# Fitting a helical minibinder to an armadillo repeat surface

A protein surface that mixes oily and polar side chains poses an awkward chemical problem: a binder has to cover the hydrocarbon without stranding charges and amides away from water. The site here, on an armadillo repeat-containing domain-containing protein from neognath birds, was such a surface, with leucines, isoleucines and methionine interspersed among polar residues along its helices.

Target sequence: MEEIPPSPHSVDADALQKLIHLLKATDDPLIQEQALITLSNSAAFSVNQDIIRNLGGLSVIGGMLLDCAPAVKEKALNALNNLSMNIKNQEEIQVSLLEGKNRSN

Starting minibinder, 94 residues: MKKKKKKKKDEKFKKVREWLLDIFGFLQDIIKDSPDSEDSDESISIIDAAWDLLTTMLRQAKKMAKDDDVKEELEKLEEYIFDYFMELRRKILA

This is the structural model for those sequences.
Amino acid sequence: MEEIPPSPHSVDADALQKLIHLLKATDDPLIQEQALITLSNSAAFSVNQDIIRNLGGLSVIGGMLLDCAPAVKEKALNALNNLSMNIKNQEEIQVSLLEGKNRSN
Amino acid sequence: MKKKKKKKKDEKFKKVREWLLDIFGFLQDIIKDSPDSEDSDESISIIDAAWDLLTTMLRQAKKMAKDDDVKEELEKLEEYIFDYFMELRRKILA
């Protein structure tokens, strides 16, 4: 049985899950930055905005903002910007940022 | 039931305003954590990224707001936040 082909801009949910896991698992700022650039590019498309939220990506990105290198902060904010284009994500972004602030304290 | 409807609208607007102010406060903290960067271009990039995030969220909030009074309040909030970020940029570039 053949899968319905993805839309021209969709990314496999398994690939997005692996990027989010990598972002959680690494302390290397170059890897963090590259993972965030890829997530941000994916998040420009609405189908991926929903997938990234459902995989817990907002919590991971928001949770790292106070405790990362300046270049990583910029890329995380860019990823959150694209994710915030989906209205369902805005409340979860707020929660994720507040949880990140509490963890860094 | 106009009293209940007005109170529900006021509570929804207060919730949206609270989200935006919480995010704004957090972005202020991120920028303060970064000002010790040796590279002023990095500091400006973070400020601009923070402003872009808030602008996106403000735009979506204004789009959801069908009441002109709520839109006006969101525009005032946007102007306040804009002035804050422009002042930060000015200090770094000075």

All structures and binding effects described here were computed, not measured.

In the starting model, binder helix 1 lay against target L65, L66 and the stretch from E91 to K101, while helix 2 ran from target P70 to Q90. Each mutant was made from, and compared with, the best design so far, called the reference.

## Around target Q90

Q60→V, in binder helix 2, gave a predicted gain. The glutamine had hydrogen-bonded to the backbone of target M85 and rested against Q90, whereas valine settled against target M85 and I87. A compact hydrocarbon probably suited these nonpolar neighbours well enough to outweigh the lost bond. Helix 1 also picked up contacts with target Q90, I93 and L98, although binder T56 left target S84. This mutant became the reference.

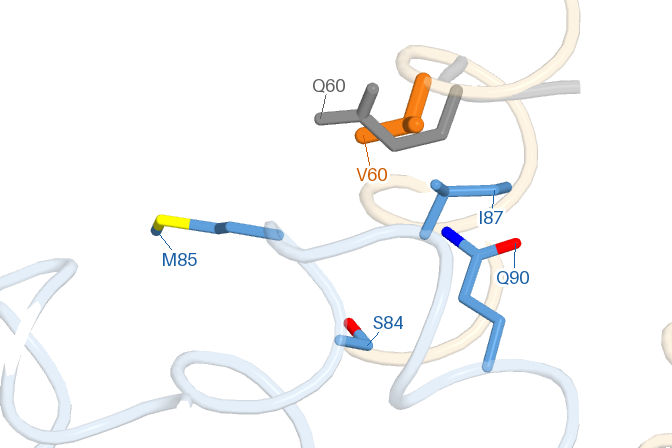
Q60→V, with the old side chain in gray, the new one in orange, and target S84, M85, I87 and Q90 in blue. Each close-up shows one of several predicted models, with close polar atoms joined by dashes; the text counts only contacts that most of the models share.

W19→N, in helix 1, made a better predicted binder. Tryptophan had spread across target Q90, E91 and Q94, while asparagine touched only Q94. Those residues are all polar, so a small amide may have been easier to accommodate than a bulky ring that screened them from water. The mutation was kept, even though binder S45 also slipped away from target E74.

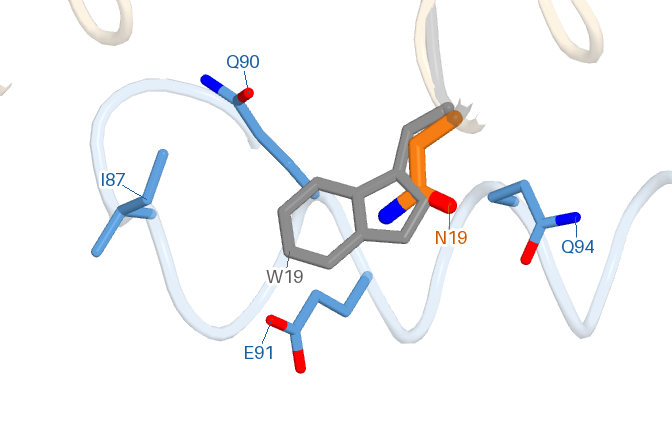
W19→N beside target I87, Q90, E91 and Q94.

## Helix 2 and the edge near target K73

S45→K, I46→L and A61→N together brought a predicted gain. Lysine reached target E74, which serine had only grazed, placing a positive charge near an acid, though without a salt bridge. Leucine kept isoleucine's contact with target K73 but gave up P70. Farther along helix 2, asparagine hydrogen-bonded to target Q90, where alanine had made no lasting contact. The credit could not be divided, and all three passed into the reference.

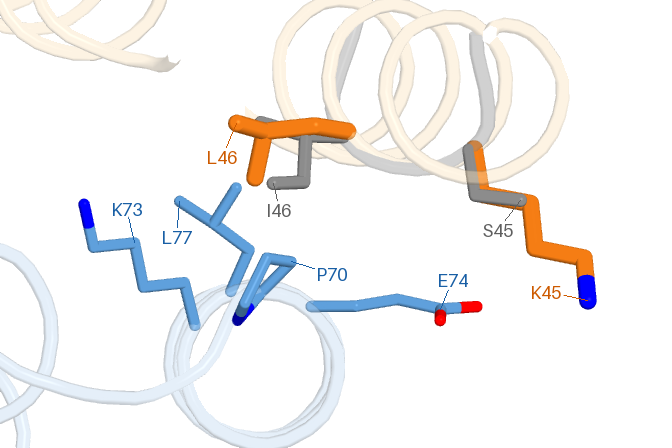
I46→L and S45→K with target P70, K73, E74 and L77.

The combination E42→D, L46→M and A49→T was a poorer predicted binder and was dropped. The shorter acid at binder position 42 nearly lost touch with target P70, while methionine still met target K73 and threonine still met target L77. Reduced reach or a hydroxyl beside a leucine could have been costly, but neither was tested alone.

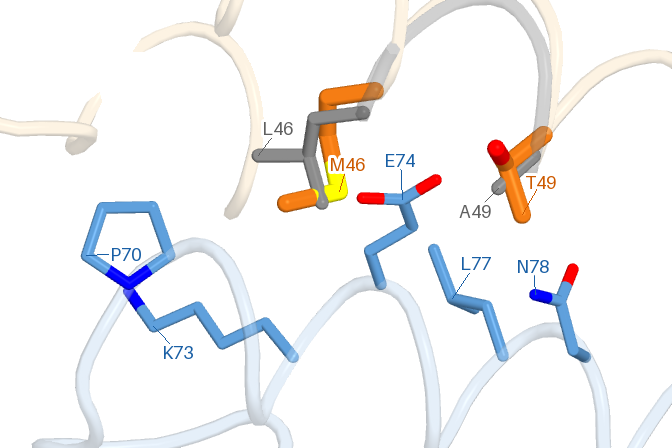
L46→M and A49→T near target K73, E74, L77 and N78.

S34→D, in the loop between helices 1 and 2, left predicted binding about the same. Serine had only brushed target K73, and aspartate stayed on the fringe of P70 and K73. The opposite charges formed no salt bridge, and the reference stood.

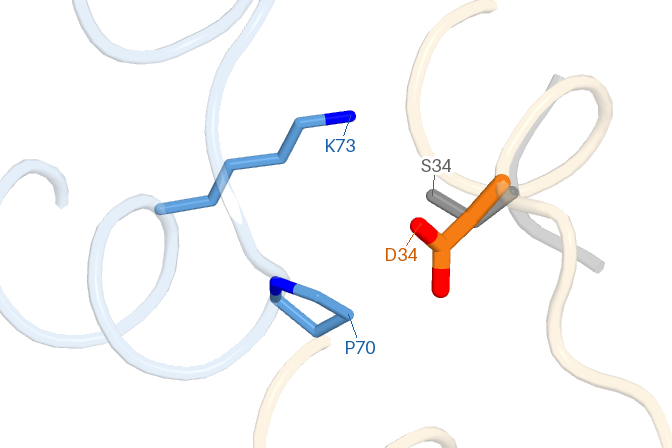
S34→D near target P70 and K73.

K45→Y made no appreciable predicted difference and was not adopted. Tyrosine lay against target E74 as lysine had, suggesting that this helix 2 position did not require a positive charge.

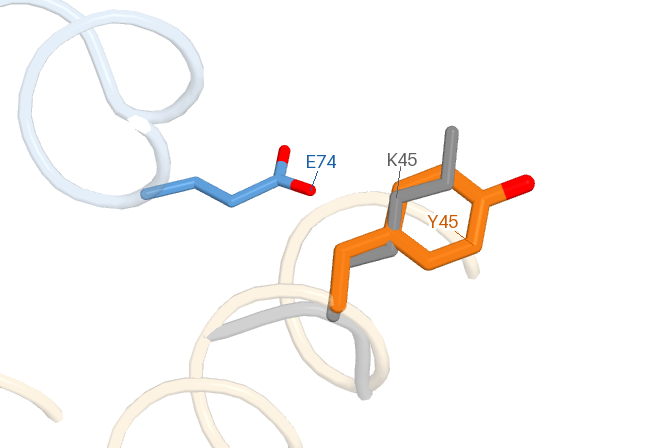
K45→Y beside target E74.

With D52→N, midway along helix 2, the prediction was essentially unchanged. Acid and amide alike merely skimmed target N81, so the charge probably mattered little. Binder E42 lost its contact with target P70 at no evident cost. The reference kept D52.

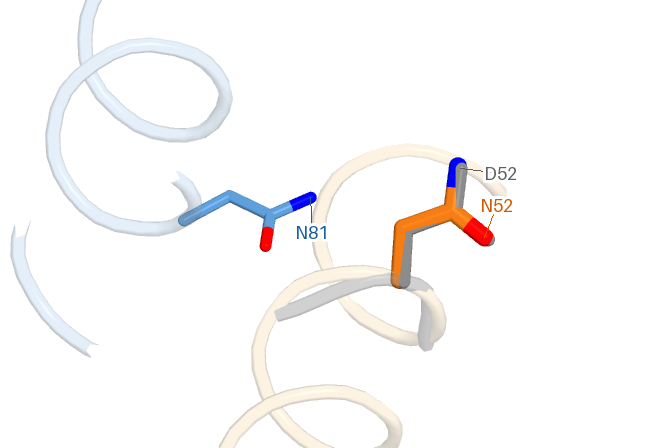
D52→N beside target N81.

E42→F came out about level in predicted binding and was set aside. The ring covered target A71 as well as P70, which glutamate already touched, and binder L46 gained a contact with target E74. Extra coverage at this edge apparently counted for little.

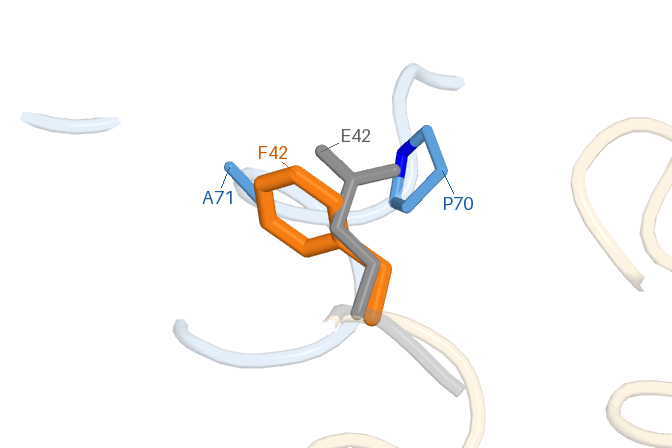
E42→F with target P70 and A71.

## Across the face of helices 1 and 2

F26→Y, L46→A and V60→G caused a large predicted loss and were discarded. In helix 1, tyrosine traded target L65 for G100 while retaining L66, L97 and K101. In helix 2, alanine no longer reached target K73, and glycine gave up target M85 and I87. Binder N19 and D22 also lost hold of target Q94, and binder D29 lost its salt bridge to target K101. Stripping side chains from helix 2, with glycine also loosening the helix, was a plausible cause.

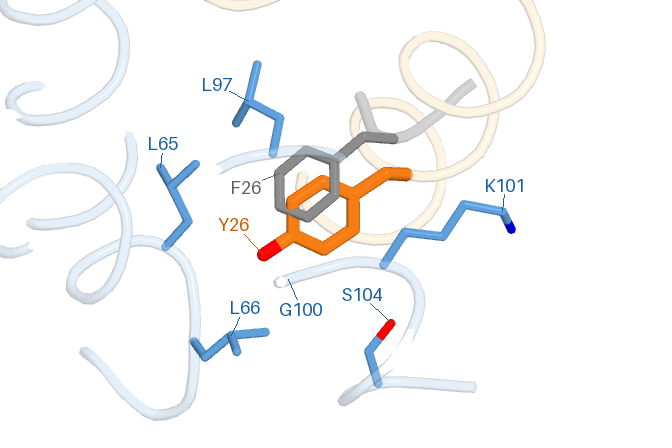
F26→Y among target L65, L66, L97, G100 and K101.

E42→W, T56→L and V60→M, all in helix 2, made a far poorer predicted binder, so the reference stayed. Tryptophan added target A71 to the P70 contact. Leucine lay against target S84 and M85 but could not replace threonine's hydrogen bond to N81. Methionine kept valine's partners and extended to target Q90. The hydrogen bonds from binder N61 to target Q90 and binder D22 to target Q94 disappeared too. The added bulk may have pushed the binder out of register with its polar partners.

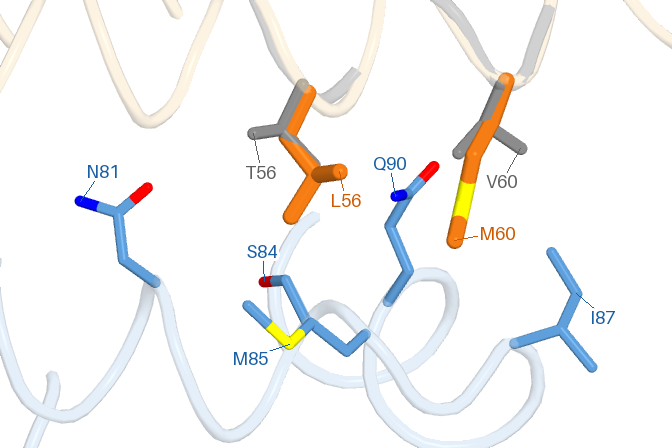
V60→M and T56→L near target N81, S84, M85, I87 and Q90, with the old binder overlaid on the new pose.

Combining D52→Q, L53→Q and M64→F in helix 2 led to a steep predicted loss, and none was retained. Binder position 52 stayed marginal to target N81, and position 64 stayed on target I87. Binder L53 had nestled against target L80 and N81; its replacement touched target L77 and L80 and hydrogen-bonded to S84 and the N81 backbone. Those bonds may not have repaid the cost of burying an amide among leucines. The bond from binder D22 to target Q94 was also lost.

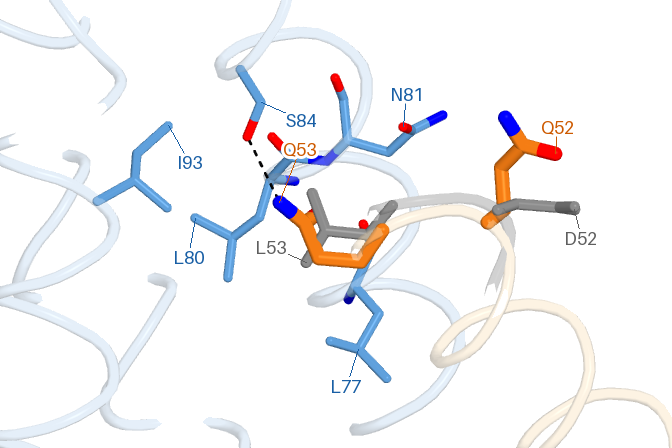
L53→Q and D52→Q with target L77, L80, N81, S84 and I93.

K14→E, F26→Y and E42→Q were roughly neutral for predicted binding and were not carried forward. Binder position 14, in helix 1, had no stable target partner either way. Tyrosine again exchanged target L65 for G100, while glutamine kept target P70, added A71 and hydrogen-bonded to E74. Unless the effects cancelled, tyrosine was tolerated, which pointed toward L46→A or V60→G as the source of the earlier loss.

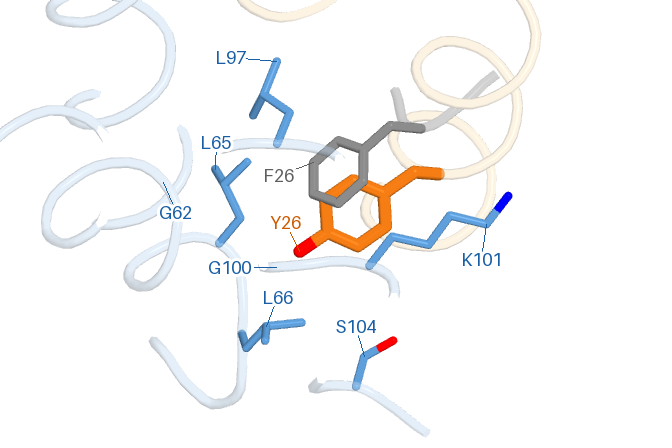
F26→Y with target G62, L65, L66, L97, G100 and K101.

The mutant carrying F26→G, L53→I and M64→W was a much poorer predicted binder and was rejected. Glycine abandoned target L65, L66, L97 and K101, all of which phenylalanine had touched. Isoleucine still met target L80 and N81, and tryptophan still met target I87. Uncovering the leucine patch and weakening helix 1 offered the simplest explanation, though the altered shapes in helix 2 could also have contributed.

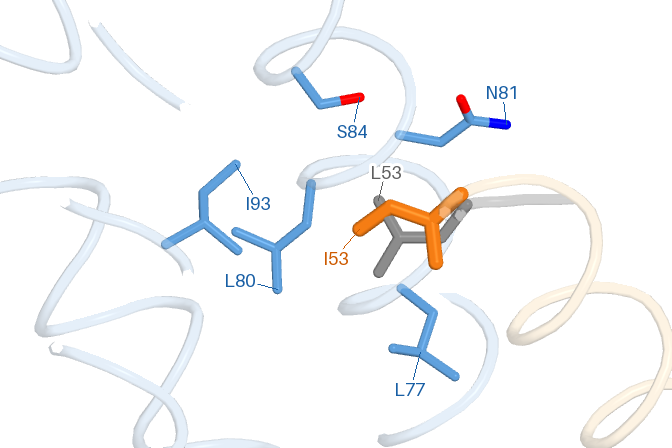
L53→I among target L77, L80, N81, S84 and I93.

D22→E, M64→E and L77→F produced a predicted loss, leaving the reference in place. The longer acid at binder position 22 kept touching target L98 but lost its hydrogen bond to target Q94, which bonded to binder N19 instead. Glutamate at position 64 put a charge against the nonpolar target I87. Either could have hurt. The binder's own L77, in helix 3, made no sustained contact with the target, nor did its replacement.

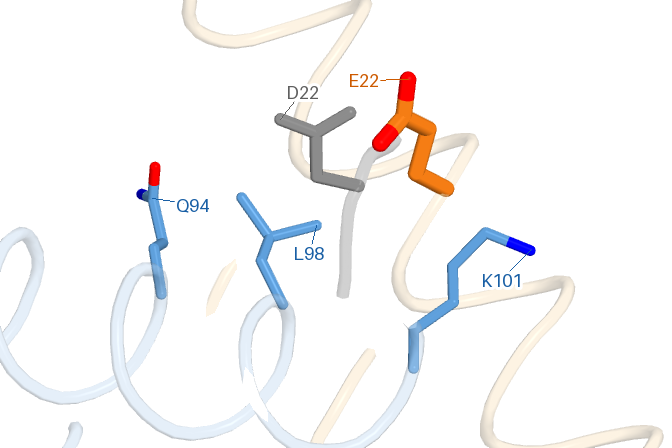
D22→E beside target Q94, L98 and K101.

## The target's leucine patch and P70 rim

F26→V scarcely moved predicted binding and was not kept. Valine held on to target L97 but fell short of L65, L66 and K101. The contacts alone did not explain why this cost so little, but an aromatic ring appeared unnecessary here.

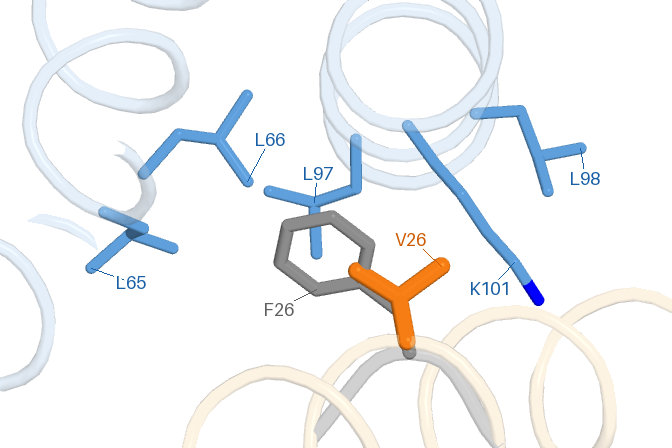
F26→V with target L65, L66, L97, L98 and K101.

For E42→L, the prediction was a near tie, and the reference remained. Like phenylalanine, leucine added target A71 to the P70 contact, while binder L46 reached target E74. Position 42 again seemed permissive.

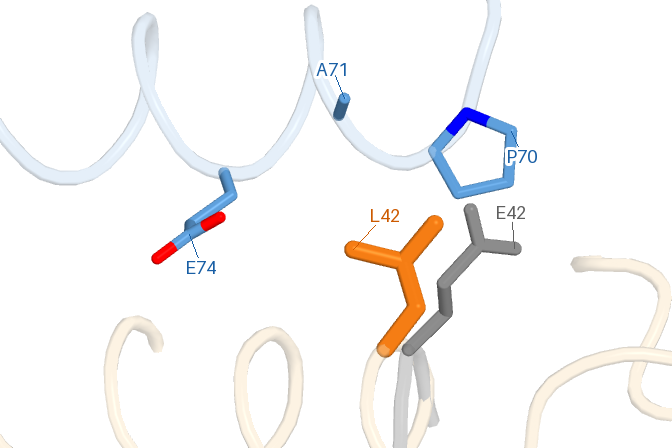
E42→L near target P70, A71 and E74.

## The whole interface

The best design overall carried W19→N, S45→K, I46→L, Q60→V and A61→N. It was a far better predicted binder than the starting design, and its interface was modelled with confidence.

Final sequence: MKKKKKKKKDEKFKKVRENLLDIFGFLQDIIKDSPDSEDSDESIKLIDAAWDLLTTMLRVNKKMAKDDDVKEELEKLEEYIFDYFMELRRKILA

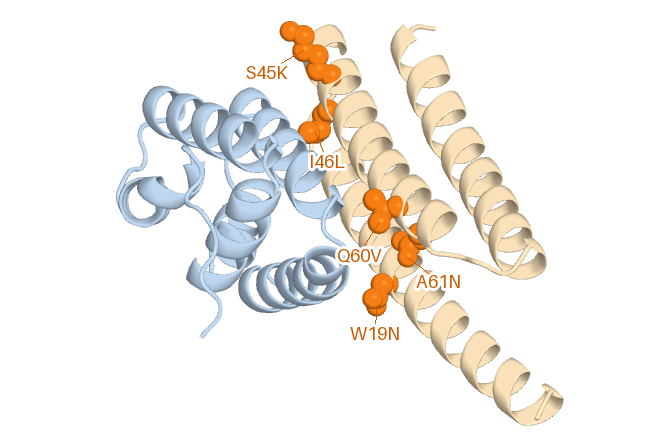
The final complex, with the target in pale blue, the binder in pale orange and the side chains that differ from the start as orange spheres.

Along binder helix 2, the predictions favored a nonpolar strip: A49 against target L77, L53 against target L80, a compact V60 against target M85 and I87, and M64 against target I87. On helix 1, binder position 26 faced the target's leucine patch, where either phenylalanine or valine served. Binder position 19 did better with a small amide than with tryptophan.

The favored design also gave the target's polar groups partners, with hydrogen bonds from binder D22, T56 and N61 to target Q94, N81 and Q90, respectively, and a salt bridge from binder D29 to target K101. Single changes to that design at binder positions 34, 42, 45 and 52 made little predicted difference.

The evidence on what to avoid was less direct, because every predicted loss involved several mutations. It argued against glycine at binder position 26 or 60, polar or charged groups at 53 or 64, extra bulk at 56 and 60 together, and changes that broke the bond from binder D22 to target Q94. Overall, the predictions favored modestly sized hydrocarbon on the target's oily patches, with hydrogen-bonding partners for the amides between them.